The target was the bacterial mRNA interferase RelE.

Target sequence: MSWDVKYLPEALEDLRKQDGSQKILIRKAIQKVCKNPLPENEGGYGKLLGNKNSTNLSGFLKIKLRGAGLRIVYQLIRHNDNMLIVVIGAREDDEVYEAAQKRITKHDL

Starting nanobody, numbered sequentially along the chain: QVQLVESGGGLVQAGGSLRLSCAASGSISDDYEVGWYRQAPGKQRELVATILLDIIFNYADSVKGRFTISRDNAKNTVYLQMNSLKPEDTAVYYCRHKSVLVGSNPEYWGQGTQVTVSS

Predicted structure:
Amino acid sequence: MSWDVKYLPEALEDLRKQDGSQKILIRKAIQKVCKNPLPENEGGYGKLLGNKNSTNLSGFLKIKLRGAGLRIVYQLIRHNDNMLIVVIGAREDDEVYEAAQKRITKHDL
Amino acid sequence: QVQLVESGGGLVQAGGSLRLSCAASGSISDDYEVGWYRQAPGKQRELVATILLDIIFNYADSVKGRFTISRDNAKNTVYLQMNSLKPEDTAVYYCRHKSVLVGSNPEYWGQGTQVTVSS
């Protein structure tokens, strides 16, 4: 049973800005993960995030798109089986994780 | 409030083609995932094809290469071009528009259009 995929407005804009080949890779990754987005220790595809330096991402998960140099940060909303996409971005210089922290604070996630 | 009106269903011989249309009343922004679903008698409703942000997002394996989803934003209309139809494609076809934005969950379904493929 697949989880519904929902986006923050900023995350939908992140997707909108990608070129066509990257959009396809992101779509395929989300389509695979939404079938079981639970953390790996619960049998799913999700990689847990934690606290690092200036960010607190405990309770959030990521998808790695190694070939594209991209990361997708998401949250599970377990009561509705929703997979909330928080950020889609480049992994370089931890930009994706800094953006995630800002959006988590802005949206009180 | 959005209403969806499907058209283009009917009876067709195997190997034939049909084009389904789904016209939406009112303005729909591009944050909606739009798609076609179908339900054959005695079966669960299944995904046929969806599109988001003008990207083809999903096709059921059973229709890949034969069906094409497209949209005309100026006409507020989504199409399903169905080629090389098979008796197994016989079903009621439903149009769905669903917002992908968190916190807003409007979801709209049409009433369905019957497609019957004779052998």

None of these binders was made or assayed, so all structures and effects on binding are predictions.

The first mutant, I55E/L101G, was predicted to be severely damaging. In the binder's CDR2, E55 formed a salt bridge with target K23, but in CDR3, glycine gave up the leucine's contacts with target P9 and L12. Binder V100 and V102 also lost nonpolar contacts. Removing a hydrophobic side chain may have loosened CDR3, although the two substitutions were not separated.

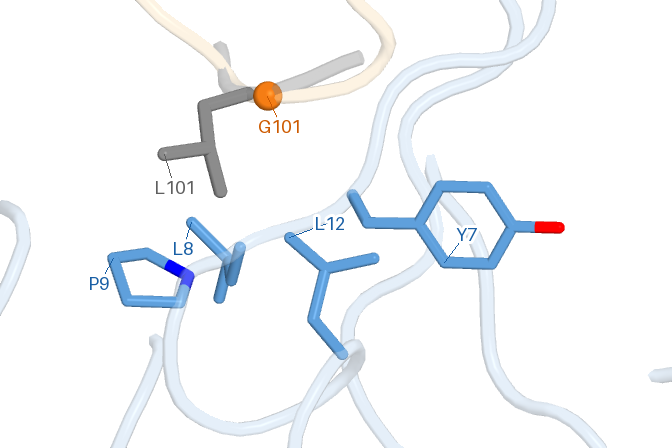
L101G beside target Y7, P9 and L12, with the old side chain in gray, the new in orange and target residues in blue. In every panel, a dashed line is a polar contact in that particular model; some don't hold up in repeat predictions, and the text doesn't count them.

V102P, again made in the starting design, was predicted to be tolerated. Proline, which has no backbone NH, lost the backbone hydrogen bond and side-chain contact with target Y7 but still rested against target L8 and L84. New contacts from CDR2 may have compensated. With no net gain, valine was retained.

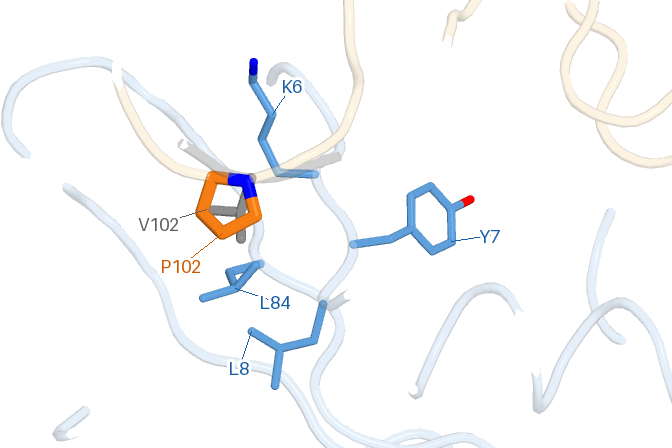
V102P with target Y7, L8 and L84.

Shortening a CDR2 side chain with I56V was predicted to be advantageous. Isoleucine had only grazed target R27, whereas valine hydrogen-bonded to it through the backbone. Binder L52 also reached target Y7, and binder I55 reached target L15, suggesting that the smaller residue let the loop settle differently. This mutant became the running best.

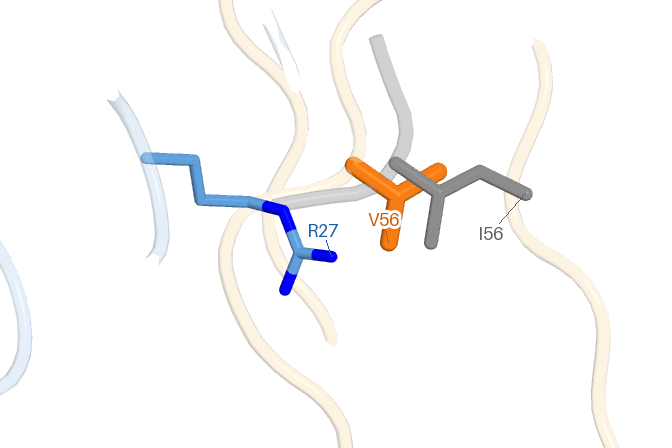
I56V next to target R27.

For V100F in CDR3, the predicted effect was strongly damaging. Phenylalanine preserved the backbone hydrogen bond with target Y7 but lost contact with target L12, as did binder L53. The ring was probably too bulky for the space that valine filled between target Y7 and L12.

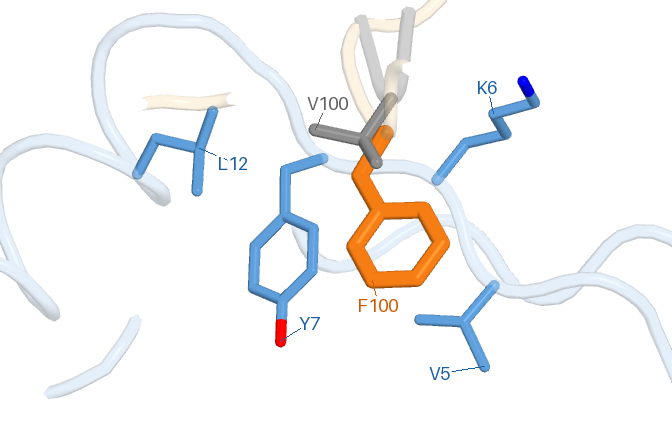
V100F among target V5, K6, Y7 and L12.

N105W was predicted to be neutral and was not kept. The CDR3 asparagine had hydrogen-bonded to target K6, while tryptophan found no lasting partner. That bond apparently contributed little.

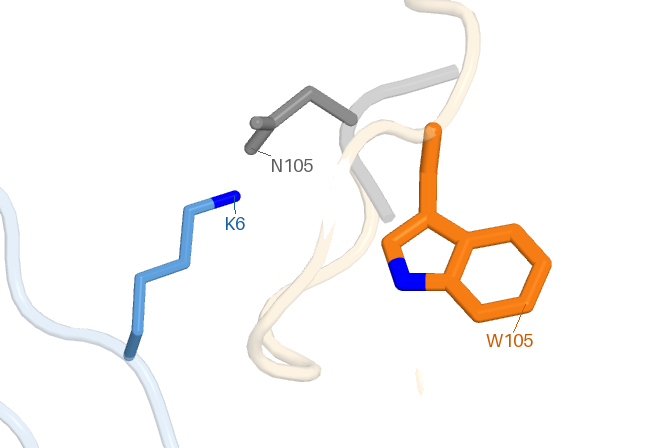
N105W near target K6.

When V102P was repeated on the I56V background, it was predicted to be tolerated. Proline now touched only target L84, having lost Y7 and L8, while binder F57 gained contact with target Q31. The running best was unchanged.

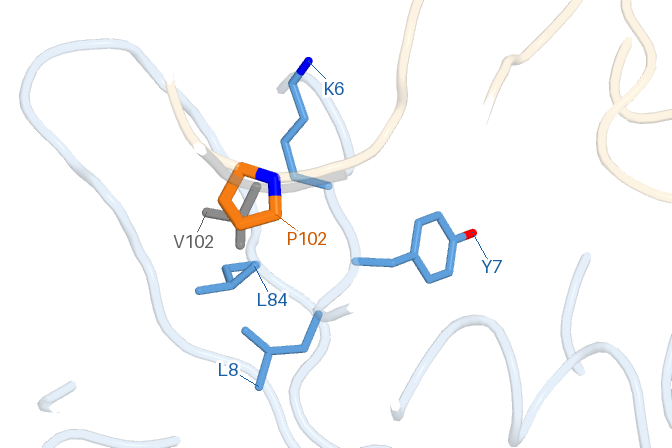
V102P alongside target K6, Y7, L8 and L84.

The CDR3 charge reversal K98D was predicted to be damaging. It exchanged a salt bridge with target D4 for one with target K6, and binder N105 lost its hydrogen bond to that lysine. The two ion pairs were apparently not equivalent, though the contacts do not show why.

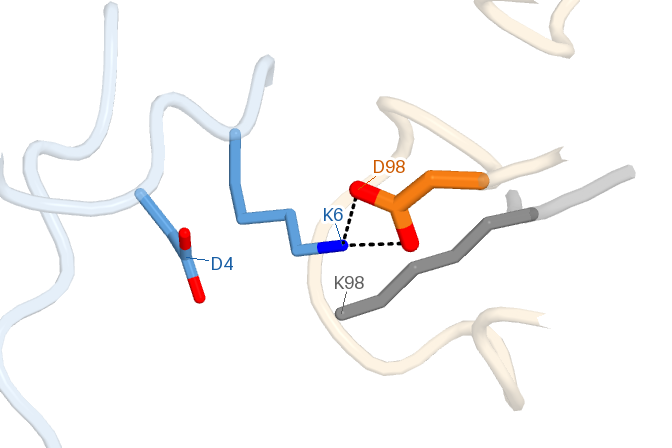
K98D with target D4 and K6.

I55D had a neutral predicted effect. Isoleucine had lain against target L15, K23 and R27; aspartate kept only K23, but formed a salt bridge with it. The charge pair, together with rearranged contacts at binder V56 and N58, may have offset the lost hydrophobic surface. Isoleucine stayed in the running best.

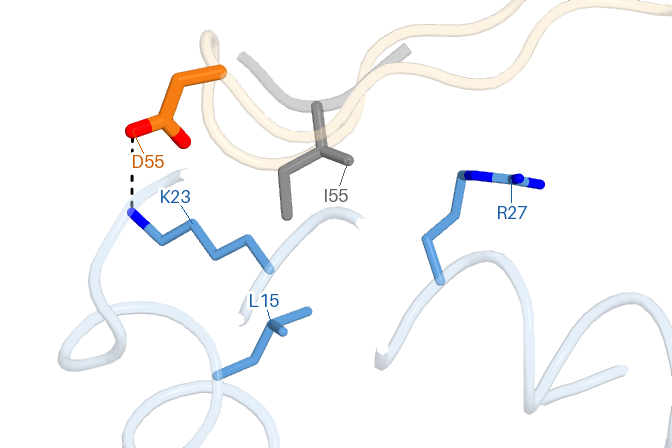
I55D beside target L15, K23 and R27.

At the same position, I55Y was predicted to be damaging. Tyrosine likewise touched only target K23, and binder V56 lost its hydrogen bond to target R27. Unlike aspartate, tyrosine offered no salt bridge in return, which may explain the difference.

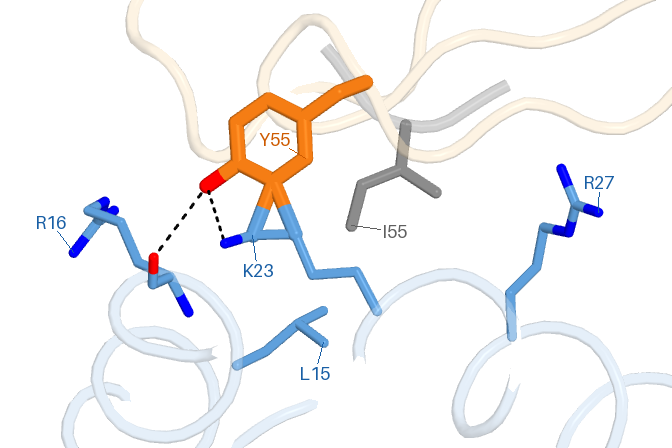
I55Y among target L15, R16, K23 and R27.

The double mutant F57W/L101V was predicted to be advantageous and became the running best. In CDR2, tryptophan kept the phenylalanine's contact with target R27 and its backbone hydrogen bond to target Q31. In CDR3, valine still touched target P9. Binder L52 and I55 actually lost contacts, so the contact pattern did not explain the gain or assign it to either substitution.

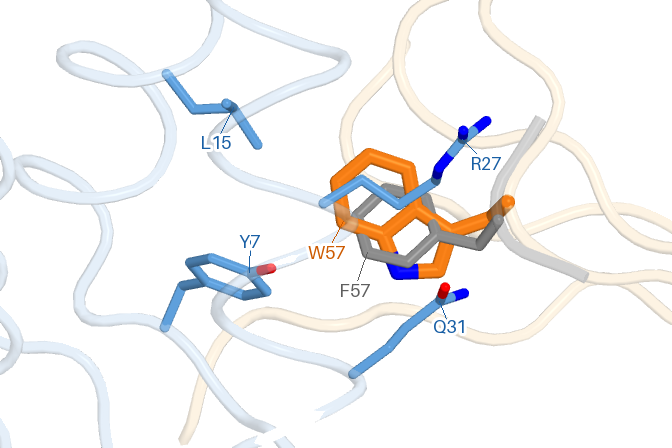
F57W with target Y7, L15, R27 and Q31.

Together, L53F/I55V were predicted to be tolerated. In CDR2, F53 retained the contacts with target L12, L15 and R16 and added K23, which binder V55 also touched. Binder D54 gained a salt bridge with that lysine, while binder S99 lost its backbone hydrogen bond to target K6. These changes seemed to balance, and neither substitution was carried forward.

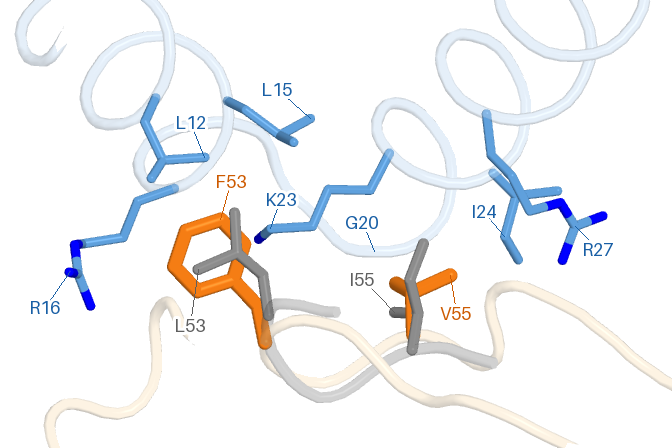
L53F/I55V beside target L12, L15, R16 and K23.

The prediction for L53Q/W57R was severely damaging. Glutamine hydrogen-bonded to the backbone of target L12 and R16 but lost the nonpolar contact with L12. Arginine lost the hydrogen bond to target Q31 and placed a positive charge against target R27. Either change could have been costly on a surface previously covered by hydrophobic side chains.

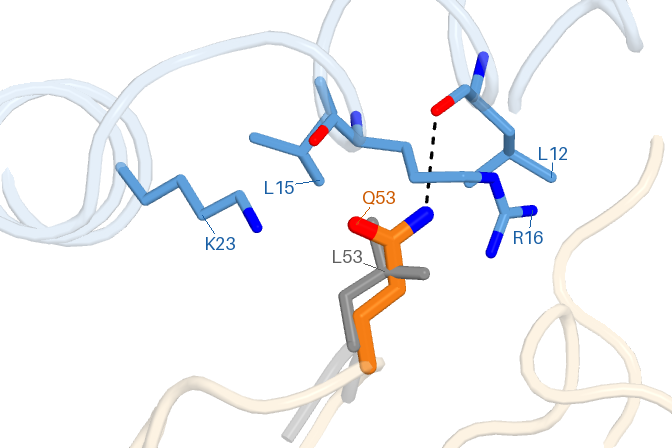
L53Q with target L12, L15, R16 and K23.

V101L/P106A, both in CDR3, was predicted to be advantageous. The restored leucine touched target P9 just as valine had, and neither proline nor alanine at 106 made a persistent contact. The gains appeared in CDR2, where L52 met target Y7 and L12, and D54 formed a salt bridge with target K23. Removing proline may have let the binder seat better, but its effect was not isolated. Both substitutions entered the running best.

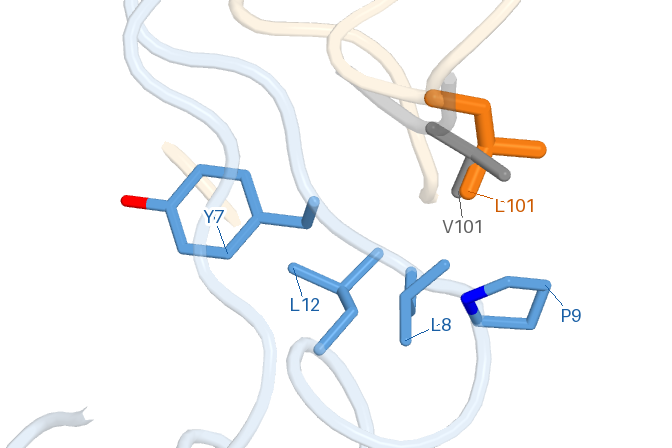
V101L near target Y7, L8, P9 and L12.

Pairing the charged substitutions I55R/S99D was predicted to be highly damaging. Binder D99 kept the backbone hydrogen bond to target K6, but binder R55 lost target L15 and R27, and the nanobody shifted on its target. The salt bridge from binder D54 also disappeared. Repulsion between the arginine and target K23 and R27 is plausible, although S99D may have contributed.

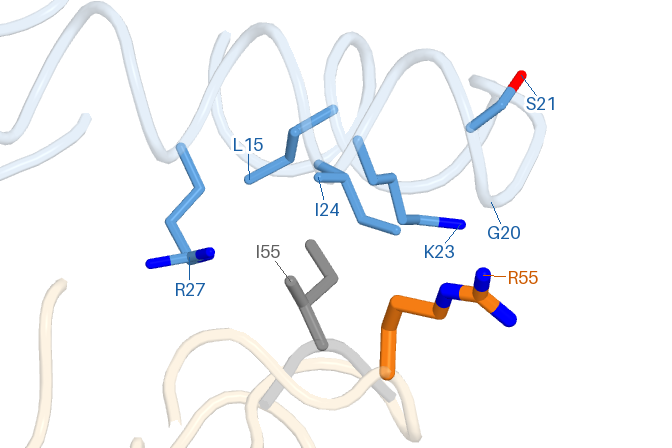
I55R among target L15, K23, I24 and R27.

Enlarging a CDR2 residue with L52F was predicted to be damaging. Phenylalanine kept target Y7 and L12 and added L15, but its binder neighbours L53, D54 and I55 lost interactions with target L12, K23 and L15, respectively. The ring seems to have gained its contact by displacing the rest of the loop.

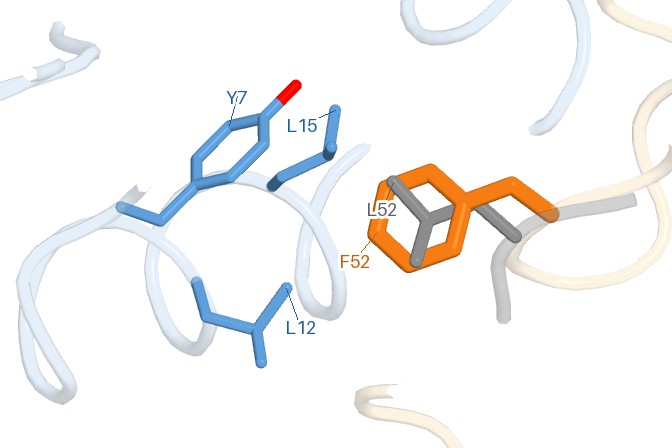
L52F with target Y7, L12 and L15.

L53F/L101I had a damaging predicted effect. Binder F53 kept the leucine's partners, and binder I101 added target L12. However, binder L52 lost target Y7 and L12, and binder I55 lost target L15. Since L53F had been tolerated in another pairing, crowding around target L12 may have depended on this combination or background.

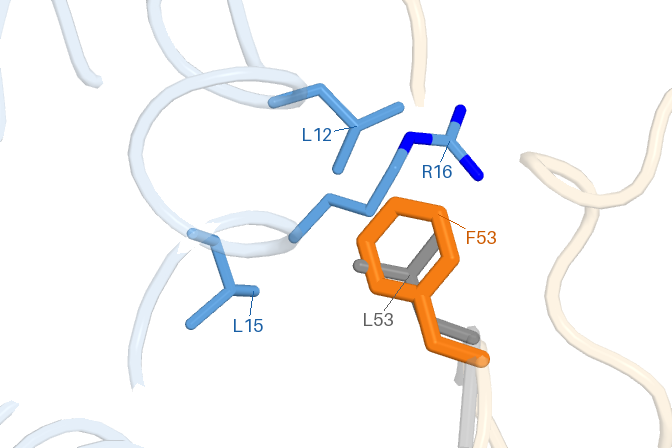
L53F beside target L12, L15 and R16.

The reversion W57F was predicted to be damaging. In the running best, tryptophan spanned target L15, R27 and Q31; phenylalanine lost both the contact with L15 and the backbone hydrogen bond to Q31. This single substitution isolated a benefit of tryptophan, probably arising from the longer reach of its ring system.

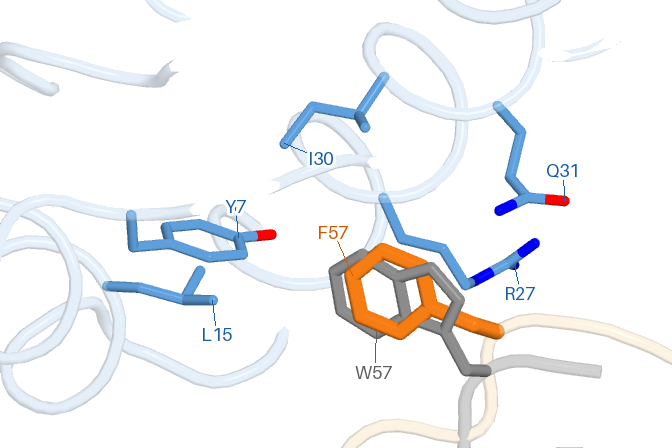
W57F with target L15, R27, I30 and Q31.

Repeated on the current running best, I55D was predicted to be damaging. Aspartate again traded target L15 and R27 for a salt bridge with target K23. This time binder D54 already paired with that lysine, and it lost the pairing in the mutant. The new bridge therefore seems merely to have replaced an existing one, leaving the hydrophobic loss uncompensated.

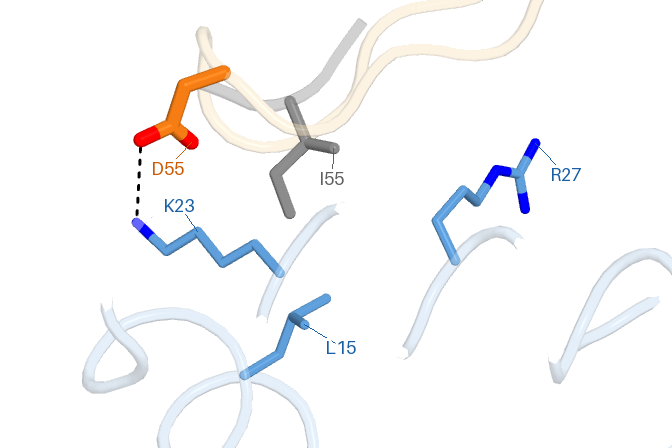
I55D near target L15, K23 and R27.

For W57V/L101W, the predicted effect was severely damaging. Valine touched only target R27, giving up L15 and Q31, while tryptophan at 101 still reached only target P9. Binder L52 and L53 both lost target L12. The result agreed with a preference for a large ring at 57, though bulk at 101 may have added to the cost.

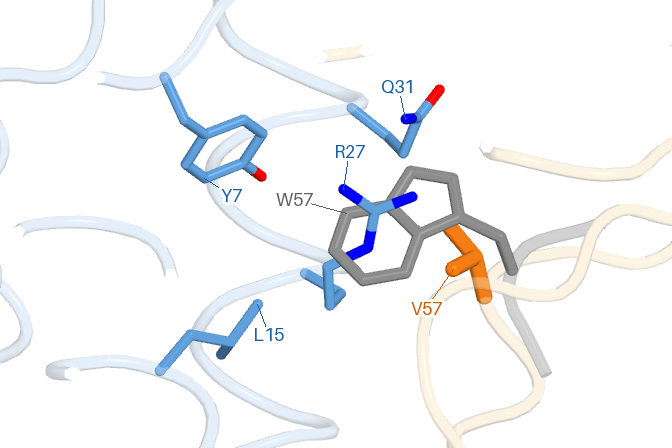
W57V among target Y7, L15, R27 and Q31.

The best design overall carried I56V/F57W/P106A, with L101 restored, and was predicted to bind far better than the starting nanobody.

Its sequence: QVQLVESGGGLVQAGGSLRLSCAASGSISDDYEVGWYRQAPGKQRELVATILLDIVWNYADSVKGRFTISRDNAKNTVYLQMNSLKPEDTAVYYCRHKSVLVGSNAEYWGQGTQVTVSS

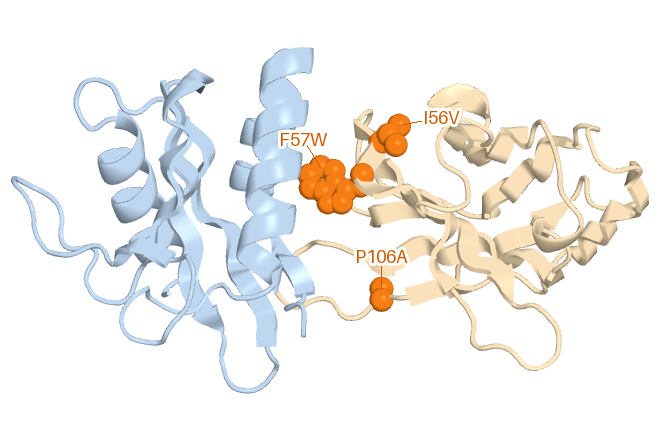
The final complex, with the target in pale blue, the binder in pale orange and side chains that differ from the start as orange spheres.

The predictions favored a binder whose CDR2 covered the helical surface of RelE with closely fitted hydrophobic side chains. Binder L52 and L53 lay around target Y7, L12, L15 and R16, while binder I55 and W57 covered target L15, K23, R27 and Q31. Single substitutions supported leucine over phenylalanine at 52, isoleucine at 55, valine over isoleucine at 56 and tryptophan over phenylalanine at 57. Acidic binder residues D30 and D54 paired with target R16 and K23, and a further acid competing for K23 was unfavorable.

In CDR3, the predictions favored backbone pairing with the target strand at K6 and Y7, with a compact valine at binder position 100. Leucine at 101 and alanine at 106 belonged to the best design, but neither was assessed alone. Binder position 102 accepted proline and 105 accepted tryptophan, without benefit. The changes to avoid were aromatic rings at 52, 55 and 100 and charge reversal at 98. On the weaker evidence of double mutants, the predictions also disfavored glutamine at 53, arginine at 55 or 57, valine at 57, and glycine or tryptophan at 101.